Editing an antibody against a probable nicotinate-nucleotide adenylyltransferase

The surface covered by the antibody combined a helix bearing aromatic and charged side chains, neighbouring strands with hydrophobic residues, and loops rich in lysine, arginine and acidic groups. It belonged to a probable nicotinate-nucleotide adenylyltransferase from Bacillota. All structures and effects reported here came from a structural model and remain plausible predictions, untested by experiment.

Target sequence: MSPIGIYGGSFDPIHLGHLLLAESAREELSLDQVIFVPALQSPFKGHPPLVTGEEREEMIKLAVEDNKFLTVSGVELKRRPPSYTIDTLQYFNRVSPEQELYLLMGQDSLDDLMDWYKFEEIFLLAKIAVGARPGFPQTLPKALEKYKNLSRESRGIIFFTNPNIDISSSQIRERIRNRNSVRYWLPSRVLSYIEEKKLYL

Starting antibody Fv: VH: EVQLQQSGPDLVKPGASVKISCKTSGYTFNGYRMHWVKQSHGKSLEWIGGISPSKGTTSYNQKFKDKATMTVDKSSSTGYMELRSLTSEDSAVYYCTRFEFNIKTAEEVEYWGQGTLVTVSS VL: DIQMTQTTSSLSASLGDRVTITCSASQGISYFVNWYQQKPDGTVKLLIYYAFSKASGVPSRFSGSGSGTDYSLTISNLEPEDIATYYCQQDYSDLRTFGGGTKLEIK

Structure prediction before any mutation:
């Protein structure tokens, strides 16, 4: 069976940068599905996400509703904190044991990977695929160098080509707080949801 | 409709072997592992092992490693479990099961065969 | 091996009651617990997987809860067809193990 991609993050909110990374990975790695997994809270951030997990999950549903290859799982939202990526990978390994897992991330997450709870065990459950931004060096922290020298057919860390989109959730939150437009920064249905629920003000 | 159809009951002599079949009909055979479970009369369920239909790889409960052998035939969508060197302690109902999970719909189903009664004569 | 303990082997309740069946693991199992219903005729059915997720076609009166080592199955409005034995089962390790079962009888 074709592999599945697991894309974890706060998605606070989800935006076109996230969607482009997911779609790029899906195409280049021939994934059956890419599953967005909103976090309840990150063990690396000093604060919880600004909106509820249920609201973030709903925004992701709206963002991907017309793409048959993209979906969302609330599995991390059901767990008591702290919720770790290794537990999420174990979950998908149990419910889809015949499909290989790719853990998808951007460069920023790769730079922090060695600090993740049981990060070495992640490589036992998934291959790691990192979106490479055109015009930026592909950097690998020294602690992870033993994992780089691998093909797409083996375990470890691989890079895939990702459009260079300078959009972040922080920029979107700041623009909303300042009453600036975020139209075209995220899908229109997500924008409508944010406005209806008065999120990030 | 997905069904797991098991072979009928067997009465066997001590020291003999028995081979139980489990045929999958309805949906896709190759996507998920087939598991085997033992239940002695009046007792709890015991997991025997699981087998991947696509890869043929197996995992066994160590208690059953020398007792049971699981195989699959992908062309007939049928799994098999052979029990050897039978004793009265092997008298039980044996089930095959398959877990299915649809990632897009988040729907999960586990299918169970009807059970196969094996009776080892004293 | 991870042992699963259901300390209540038999339980009686009236129709319409809220019933809770408990299960304890010998170590933390990170929500990797399933709940099964076995009818008197031997038919076995998955009710709950991953501690709280209802399997397809399972009535809304069934729910799961818990964390760490301690997990529960709840039936919020007992119906006649719920006469069965209920088993918990862990799949955290490669060796899957079942609890001893809790037989539910209706008064």
């Amino acid at each position: 069976m074709s592999p599945i991609g697991i894309y974890g993050g706060s998605f606070d909110p989800i935006h076109l940068g996230h969607l482009l990374l997911a779609e790029s990975a899906r195409e280049e790695l021939s994934l059956d599905q890419v599953i967005f997994v909103p976090a309840l809270q990150s063990p690396f951030k000093g604060h919880p996400p600004l909106v509820t997990g249920e609201e973030r999950e709903e925004m992701i549903k709206l963002a991907v509703e017309d793409n048959k290859f993209l979906t969302v799982s609330g599995v991390e939202l059901k767990r008591r904190p702290p919720s770790y990526t290794i537990d999420t990978l174990q979950y998908f390994n149990r419910v889809s044991p015949e499909q290989e897992l790719y853990l998808l991330m951007g460069q920023d997450s790769l730079d922090d990977l060695m600090d993740w709870y049981k990060f070495e065990e992640i490589f036992l459950l998934a291959k790691i695929a990192v979106g490479a931004r055109p015009g930026f060096p592909q950097t690998l922290p020294k602690a992870l160098e033993k994992y780089k020298n691998l093909s797409r057919e083996s375990r470890g860390i691989i890079f895939f080509t990702n459009p260079n989109i300078d959009i972040s959730s922080s920029q979107i939150r700041e623009r909303i707080r300042n009453r600036n437009s975020v139209r075209y920064w995220l899908p229109s249905r997500v924008l409508s949801y944010i406005e209806e629920k008065k999120l990030y003000l | 409709e997905v069904q797991l159809q098991q072979s009928g009951p067997d009465l066997v002599k001590p020291g003999a072997s028995v081979k139980i079949s489990c045929k999958t009909s309805g949906y896709t055979f190759n996507g998920y592992r087939m598991h085997w479970v033992k239940q002695s009369h009046g007792k709890s369920l015991e997991w025997i092992g699981g087998i991947s239909p696509s890869k043929g790889t197996t995992s066994y409960n160590q208690k059953f490693k020398d007792k049971a052998t699981m195989t699959v035939d992908k062309s007939s969508s049928t799994g098999y479990m052979e029990l050897r060197s039978l004793t009265s302690e092997d008298s039980a109902v044996y089930y095959c099961t398959r877990f299915e999970f649809n990632i897009k719909t988040a729907e999960e189903v586990e299918y169970w065969g009807q059970g196969t009664l094996v009776t080892v004569s004293s | 091996d991870i042992q699963m303990t259901q300390t209540t082997s038999s339980l009686s309740a009236s129709l319409g009651d809220r019933v809770t069946i408990t299960c304890s693991a010998s170590q933390g199992i990170s929500y990797f617990v399933n709940w099964y219903q076995q009818k008197p005729d031997g038919t076995v059915k998955l009710l709950i997987y991953y501690a709280f997720s209802k399997a397809s076609g399972v009535p809304s009166r069934f729910s799961g809860s818990g964390s760490g080592t301690d997990y529960s199955l709840t039936i919020s409005n007992l119906e006649p067809e719920d006469i069965a034995t209920y088993y918990c089962q862990q799949d955290y390790s490669d060796l899957r193990t079942f609890g001893g079962g809790t037989k539910l009888e209706i008064k």

Residues are numbered sequentially along each chain, without an antibody numbering scheme. Each candidate was made from, and compared with, the best design so far, called the baseline.

The first candidate had valine in place of heavy-chain Phe101 in CDR-H3 and glutamine in place of light-chain Phe52 in CDR-L2, and the predicted effect was strongly negative. The rings had rested against target Val95 and Lys78, respectively, and without them no reliable complex was modelled. Lost hydrophobic packing was a likely cause, although the two edits could not be separated.

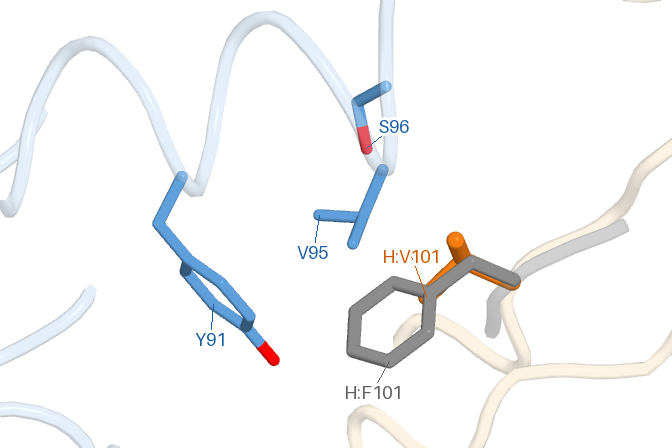
Valine in place of heavy-chain Phe101, overlaid on the baseline pose near target Tyr91, Val95 and Ser96, with the old side chain gray, the new one orange and target residues blue. These views use one predicted model apiece and draw its polar contacts as dashes; the text counts only contacts that most of the models share.

Lysine in place of heavy-chain Ser52 in CDR-H2, with proline in place of heavy-chain Lys104 in CDR-H3, had a strongly negative predicted effect. The serine had hydrogen-bonded to target Glu98, while Lys104 had lain against target Gln33 and bonded to the backbone of target Lys68. The new arrangement was uncertain. Proline could not reproduce that bond and may have distorted the loop, but the bulkier residue at 52 may also have mattered.

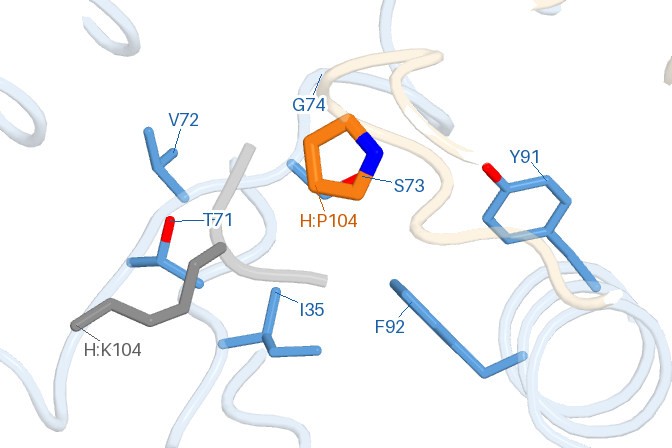
Proline in place of heavy-chain Lys104, overlaid on the baseline pose near target Ile35, Thr71, Val72 and Ser73.

With serine in place of light-chain Phe32 in CDR-L1, the predicted effect was neutral. Packing against target Gln90, Tyr91 and Arg94 gave way to a hydrogen bond with Arg94. Meanwhile, CDR-H3 gained contacts with target Phe92, Asp32 and Thr71 and lost one with Ile35. These exchanges apparently balanced, and the baseline kept its phenylalanine.

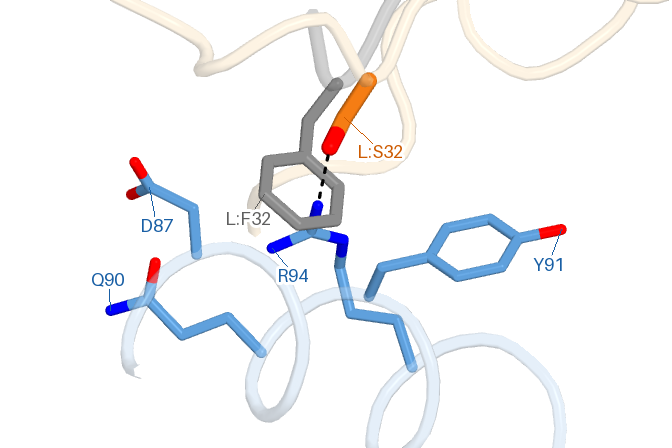
Serine in place of light-chain Phe32, with target Asp87, Gln90, Tyr91 and Arg94.

Threonine in place of heavy-chain Lys55 in CDR-H2 had a positive predicted effect and was carried forward. The lysine had only grazed target Glu98, and threonine made no lasting contact. Elsewhere, heavy-chain Phe101 gained target Phe92 and Ser96, heavy-chain Ile103 exchanged target Ile35 for Gln99, and heavy-chain Arg33 and Ser52 lost their respective contacts with target Pro97 and Glu98. The benefit may therefore have been indirect, through a reseating of CDR-H3.

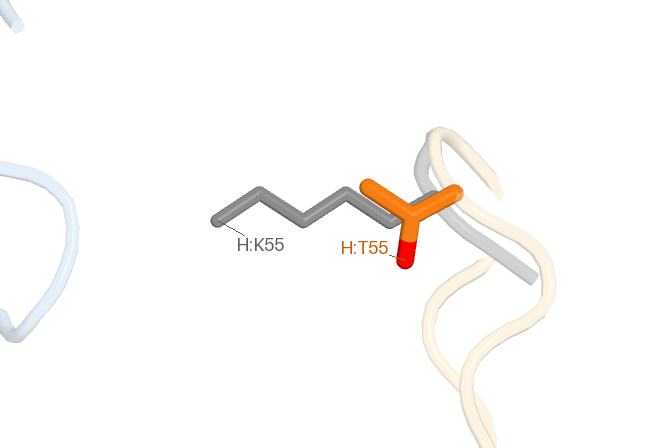
Threonine in place of heavy-chain Lys55, with the old binder overlaid on the new pose and no target residue near enough to draw.

The next candidate carried asparagine in place of heavy-chain Ser52 and threonine in place of light-chain Ser93 in CDR-L3; the predicted effect was positive, and both entered the baseline. Asparagine restored the hydrogen bond to target Glu98. Threonine only brushed target Arg94, to which the backbone of light-chain Ser93 had bonded. With a bond gained at one site and lost at the other, neither edit could be credited alone.

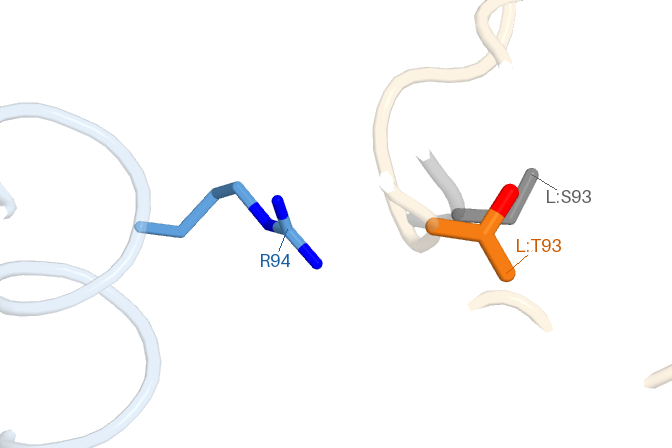
Threonine in place of light-chain Ser93, beside target Arg94.

For asparagine in place of heavy-chain Ile103 in CDR-H3, the predicted effect was strongly negative. Isoleucine had packed against target Ile4 and Gln33. Asparagine still touched Ile4 and bonded to target Gln99, but the Gln33 packing disappeared, as did the hydrogen bond from heavy-chain Lys104 to that residue. A new polar bond seemed a poor exchange for hydrophobic cover over these strands.

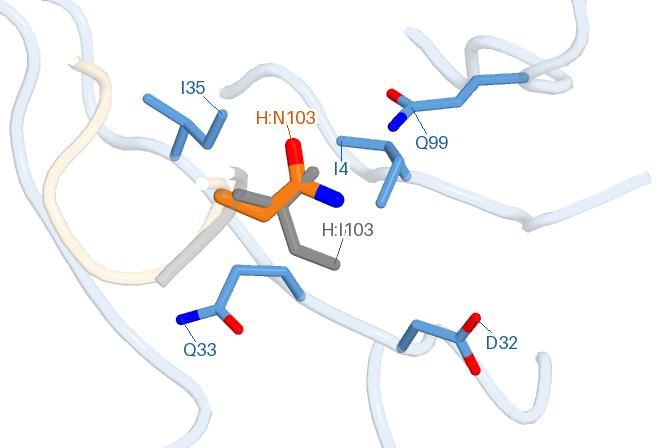
Asparagine in place of heavy-chain Ile103, among target Ile4, Asp32, Gln33, Ile35 and Gln99.

Valine in place of heavy-chain Phe101, now tried alone, produced a large negative predicted effect. The ring had contacted target Ile35, Phe92, Val95 and Ser96, and with valine the model could not place the antibody confidently. Hydrophobicity alone appeared insufficient, probably because a short, branched side chain could not span this patch between strand and helix.

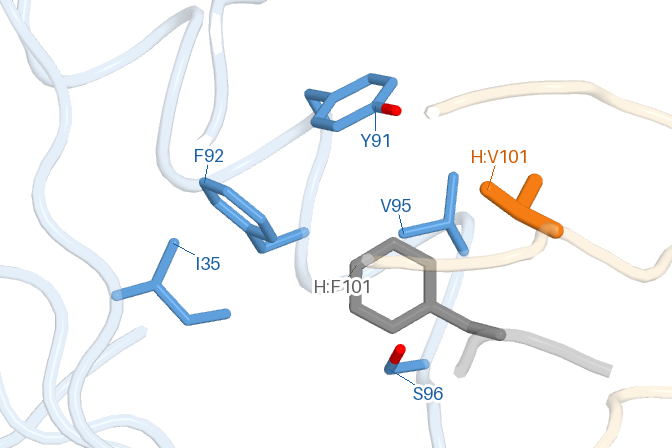
Valine in place of heavy-chain Phe101, with target Ile35, Tyr91, Phe92, Val95 and Ser96.

Phenylalanine in place of heavy-chain Thr105 in CDR-H3 was paired with threonine in place of light-chain Tyr31 in CDR-L1, to strongly negative predicted effect. Thr105 had lightly touched target Thr71 and Val72, whereas the tyrosine had lain along target Arg79 and bonded to the backbone of Arg80. No dependable pose emerged. Crowding by the new ring, loss of the old one, or both could have been responsible.

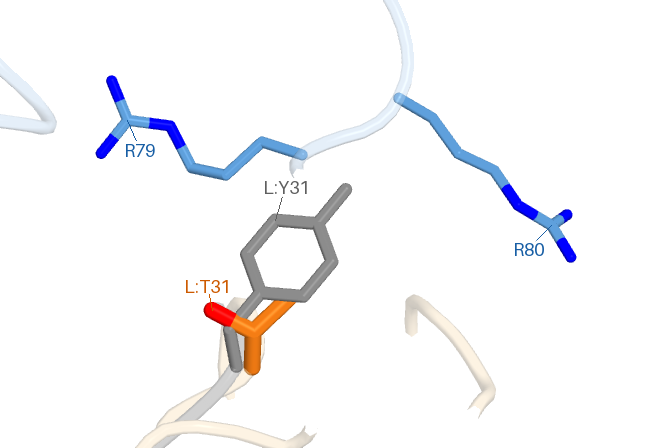
Threonine in place of light-chain Tyr31, overlaid on the baseline pose beside target Arg79 and Arg80.

With asparagine in place of heavy-chain Phe101 and glutamine in place of heavy-chain Ile103, the predicted effect was sharply negative. The original pair had covered target Ile4, Gln33, Ile35, Phe92, Val95 and Ser96, and the candidate's own contacts could not be resolved. Amides are costly to bury without bonding partners and presumably suited this largely nonpolar surface poorly.

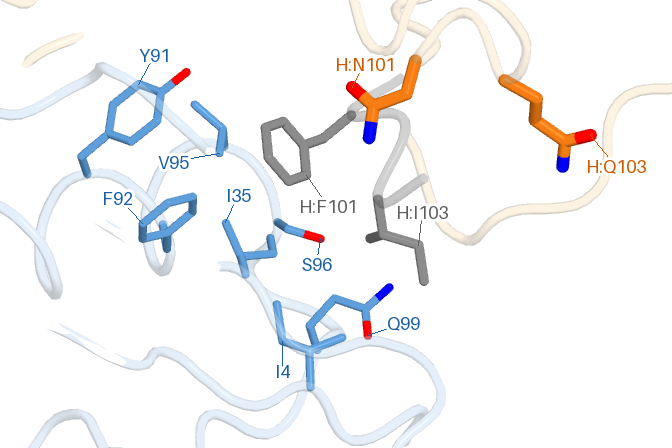
Asparagine and glutamine in place of heavy-chain Phe101 and Ile103, overlaid on the baseline pose near target Ile4, Ile35, Phe92 and Val95.

Leucine in place of light-chain Phe32 had a strongly negative predicted effect. The ring had rested on target Tyr91 and Arg94, and the leucine candidate found no convincing orientation. Because serine had been tolerated here on an earlier baseline, loss of the ring was not a sufficient explanation. Leucine's branched shape may have fitted badly, but the contacts did not settle the matter.

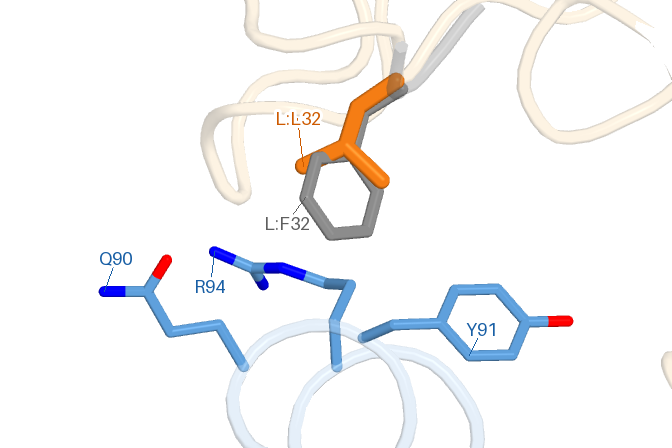
Leucine in place of light-chain Phe32, overlaid on the baseline pose near target Gln90, Tyr91 and Arg94.

Another candidate combined tyrosine in place of heavy-chain Arg33 in CDR-H1 with glutamate in place of heavy-chain Lys104, and its predicted effect was negative by a wide margin. The arginine had scarcely reached target Glu98. The lysine had bonded to target Gln33 and the Lys68 backbone, and through its own backbone to target Thr71. Glutamate's side chain cannot donate such bonds, but with two edits and no trustworthy structure the cause remained open.

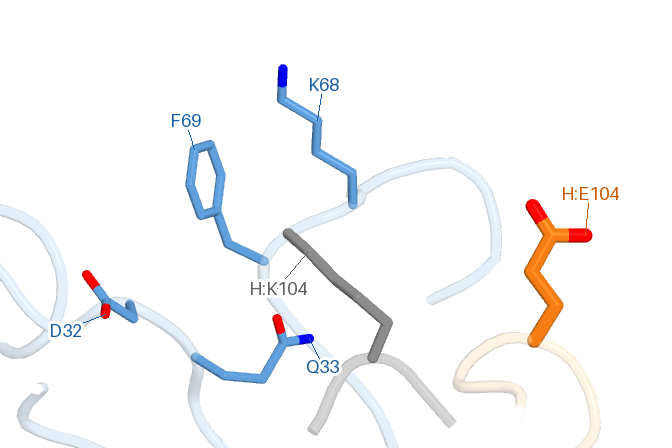
Glutamate in place of heavy-chain Lys104, overlaid on the baseline pose near target Asp32, Gln33, Lys68 and Phe69.

Asparagine in place of light-chain Ser30 in CDR-L1, together with tyrosine in place of light-chain Asp91 in CDR-L3, had a positive predicted effect, and both were retained. Where serine had made no stable contact, asparagine hydrogen-bonded to target Asp87. Tyrosine kept the backbone bond to target Arg94 and added packing against it, an interaction well suited to aromatic rings. Either gain may have outweighed the loss of the bond between heavy-chain Lys104 and target Gln33.

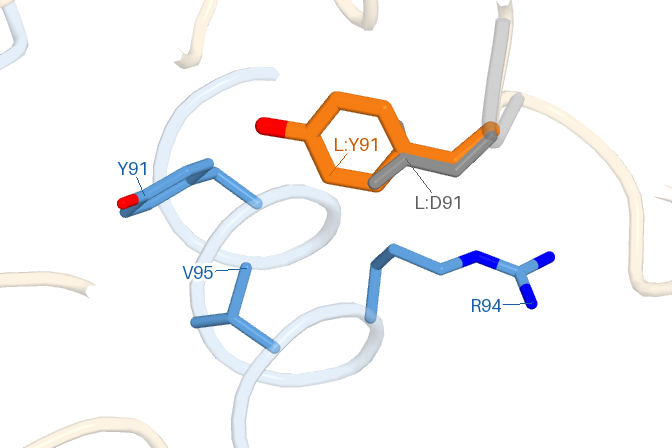
Tyrosine in place of light-chain Asp91, with target Tyr91, Arg94 and Val95.

Serine in place of heavy-chain Asn52, a return to the starting residue, was neutral in its predicted effect. Both side chains bonded to target Glu98, suggesting that either small polar residue could serve in this setting. The baseline kept asparagine.

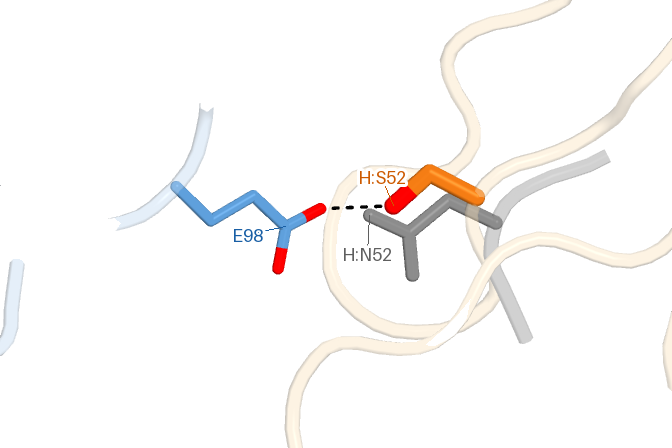
Serine in place of heavy-chain Asn52, beside target Glu98.

For glutamine in place of heavy-chain Ile103 with valine in place of light-chain Tyr31, the predicted effect was strongly negative. Isoleucine had fitted against target Ile4, Asp32 and Gln33, and tyrosine had engaged target Arg79 and Arg80. The model no longer settled on a complex, plausibly because two separate parts of the interface were disturbed together.

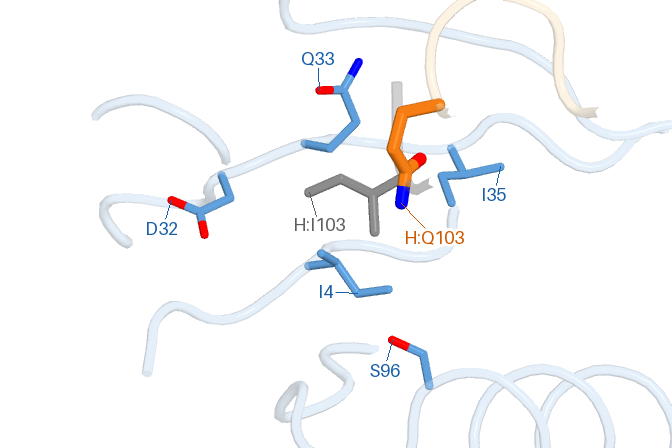
Glutamine in place of heavy-chain Ile103, overlaid on the baseline pose near target Ile4, Asp32, Gln33 and Ile35.

Proline in place of heavy-chain Asn30 in CDR-H1 and alanine in place of heavy-chain Ser54 in CDR-H2 had a negligible predicted effect and were not kept. Neither position contacted the target consistently before or after, which probably explained the tolerance. Heavy-chain Lys104 regained its bond to target Gln33 without evident benefit.

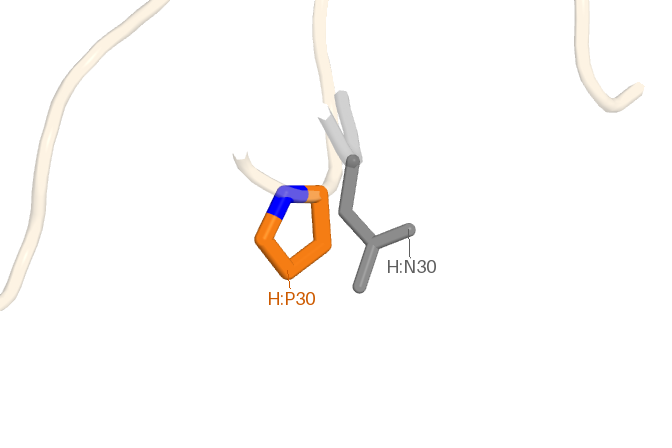
Proline in place of heavy-chain Asn30, with no target residue near enough to draw.

The best design overall differed from the start by heavy-chain Asn52 and Thr55 and light-chain Asn30, Tyr91 and Thr93. Their combined predicted effect was strongly positive, and the interface was modelled with confidence.

Final sequence: VH: EVQLQQSGPDLVKPGASVKISCKTSGYTFNGYRMHWVKQSHGKSLEWIGGINPSTGTTSYNQKFKDKATMTVDKSSSTGYMELRSLTSEDSAVYYCTRFEFNIKTAEEVEYWGQGTLVTVSS VL: DIQMTQTTSSLSASLGDRVTITCSASQGINYFVNWYQQKPDGTVKLLIYYAFSKASGVPSRFSGSGSGTDYSLTISNLEPEDIATYYCQQYYTDLRTFGGGTKLEIK

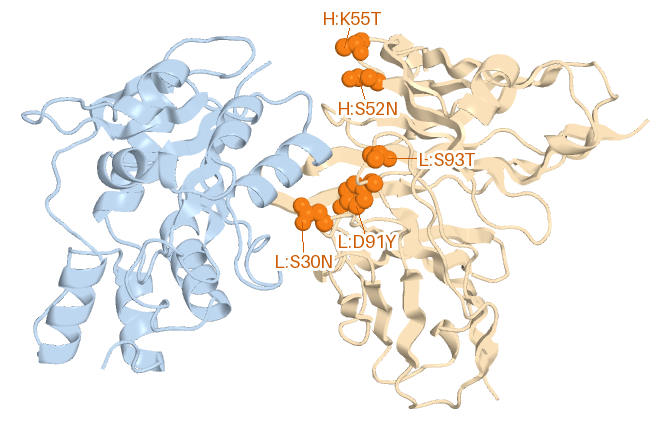
The whole final complex, with the target pale blue, the binder pale orange and the side chains that differ from the start shown as orange spheres.

Against this target, the predictions favoured a hydrophobic centre in CDR-H3: a large aromatic residue at heavy-chain 101 over target Ile35, Phe92 and Val95, and a nonpolar one at heavy-chain 103 against target Ile4 and Gln33. Around it, light-chain Tyr31, Tyr50 and Phe52 met the basic target loop from Lys78 to Arg80. Target Arg94 was held by light-chain Phe32 and Tyr91, backbone bonds from CDR-L3, and a salt bridge from light-chain Asp94. Small polar residues at heavy-chain 52 and light-chain 30 suited target Glu98 and Asp87, respectively. The predictions disfavoured valine at heavy-chain 101, an amide at heavy-chain 103 and leucine at light-chain 32. They also argued against replacing light-chain Tyr31 or heavy-chain Lys104, although that evidence came only from paired edits.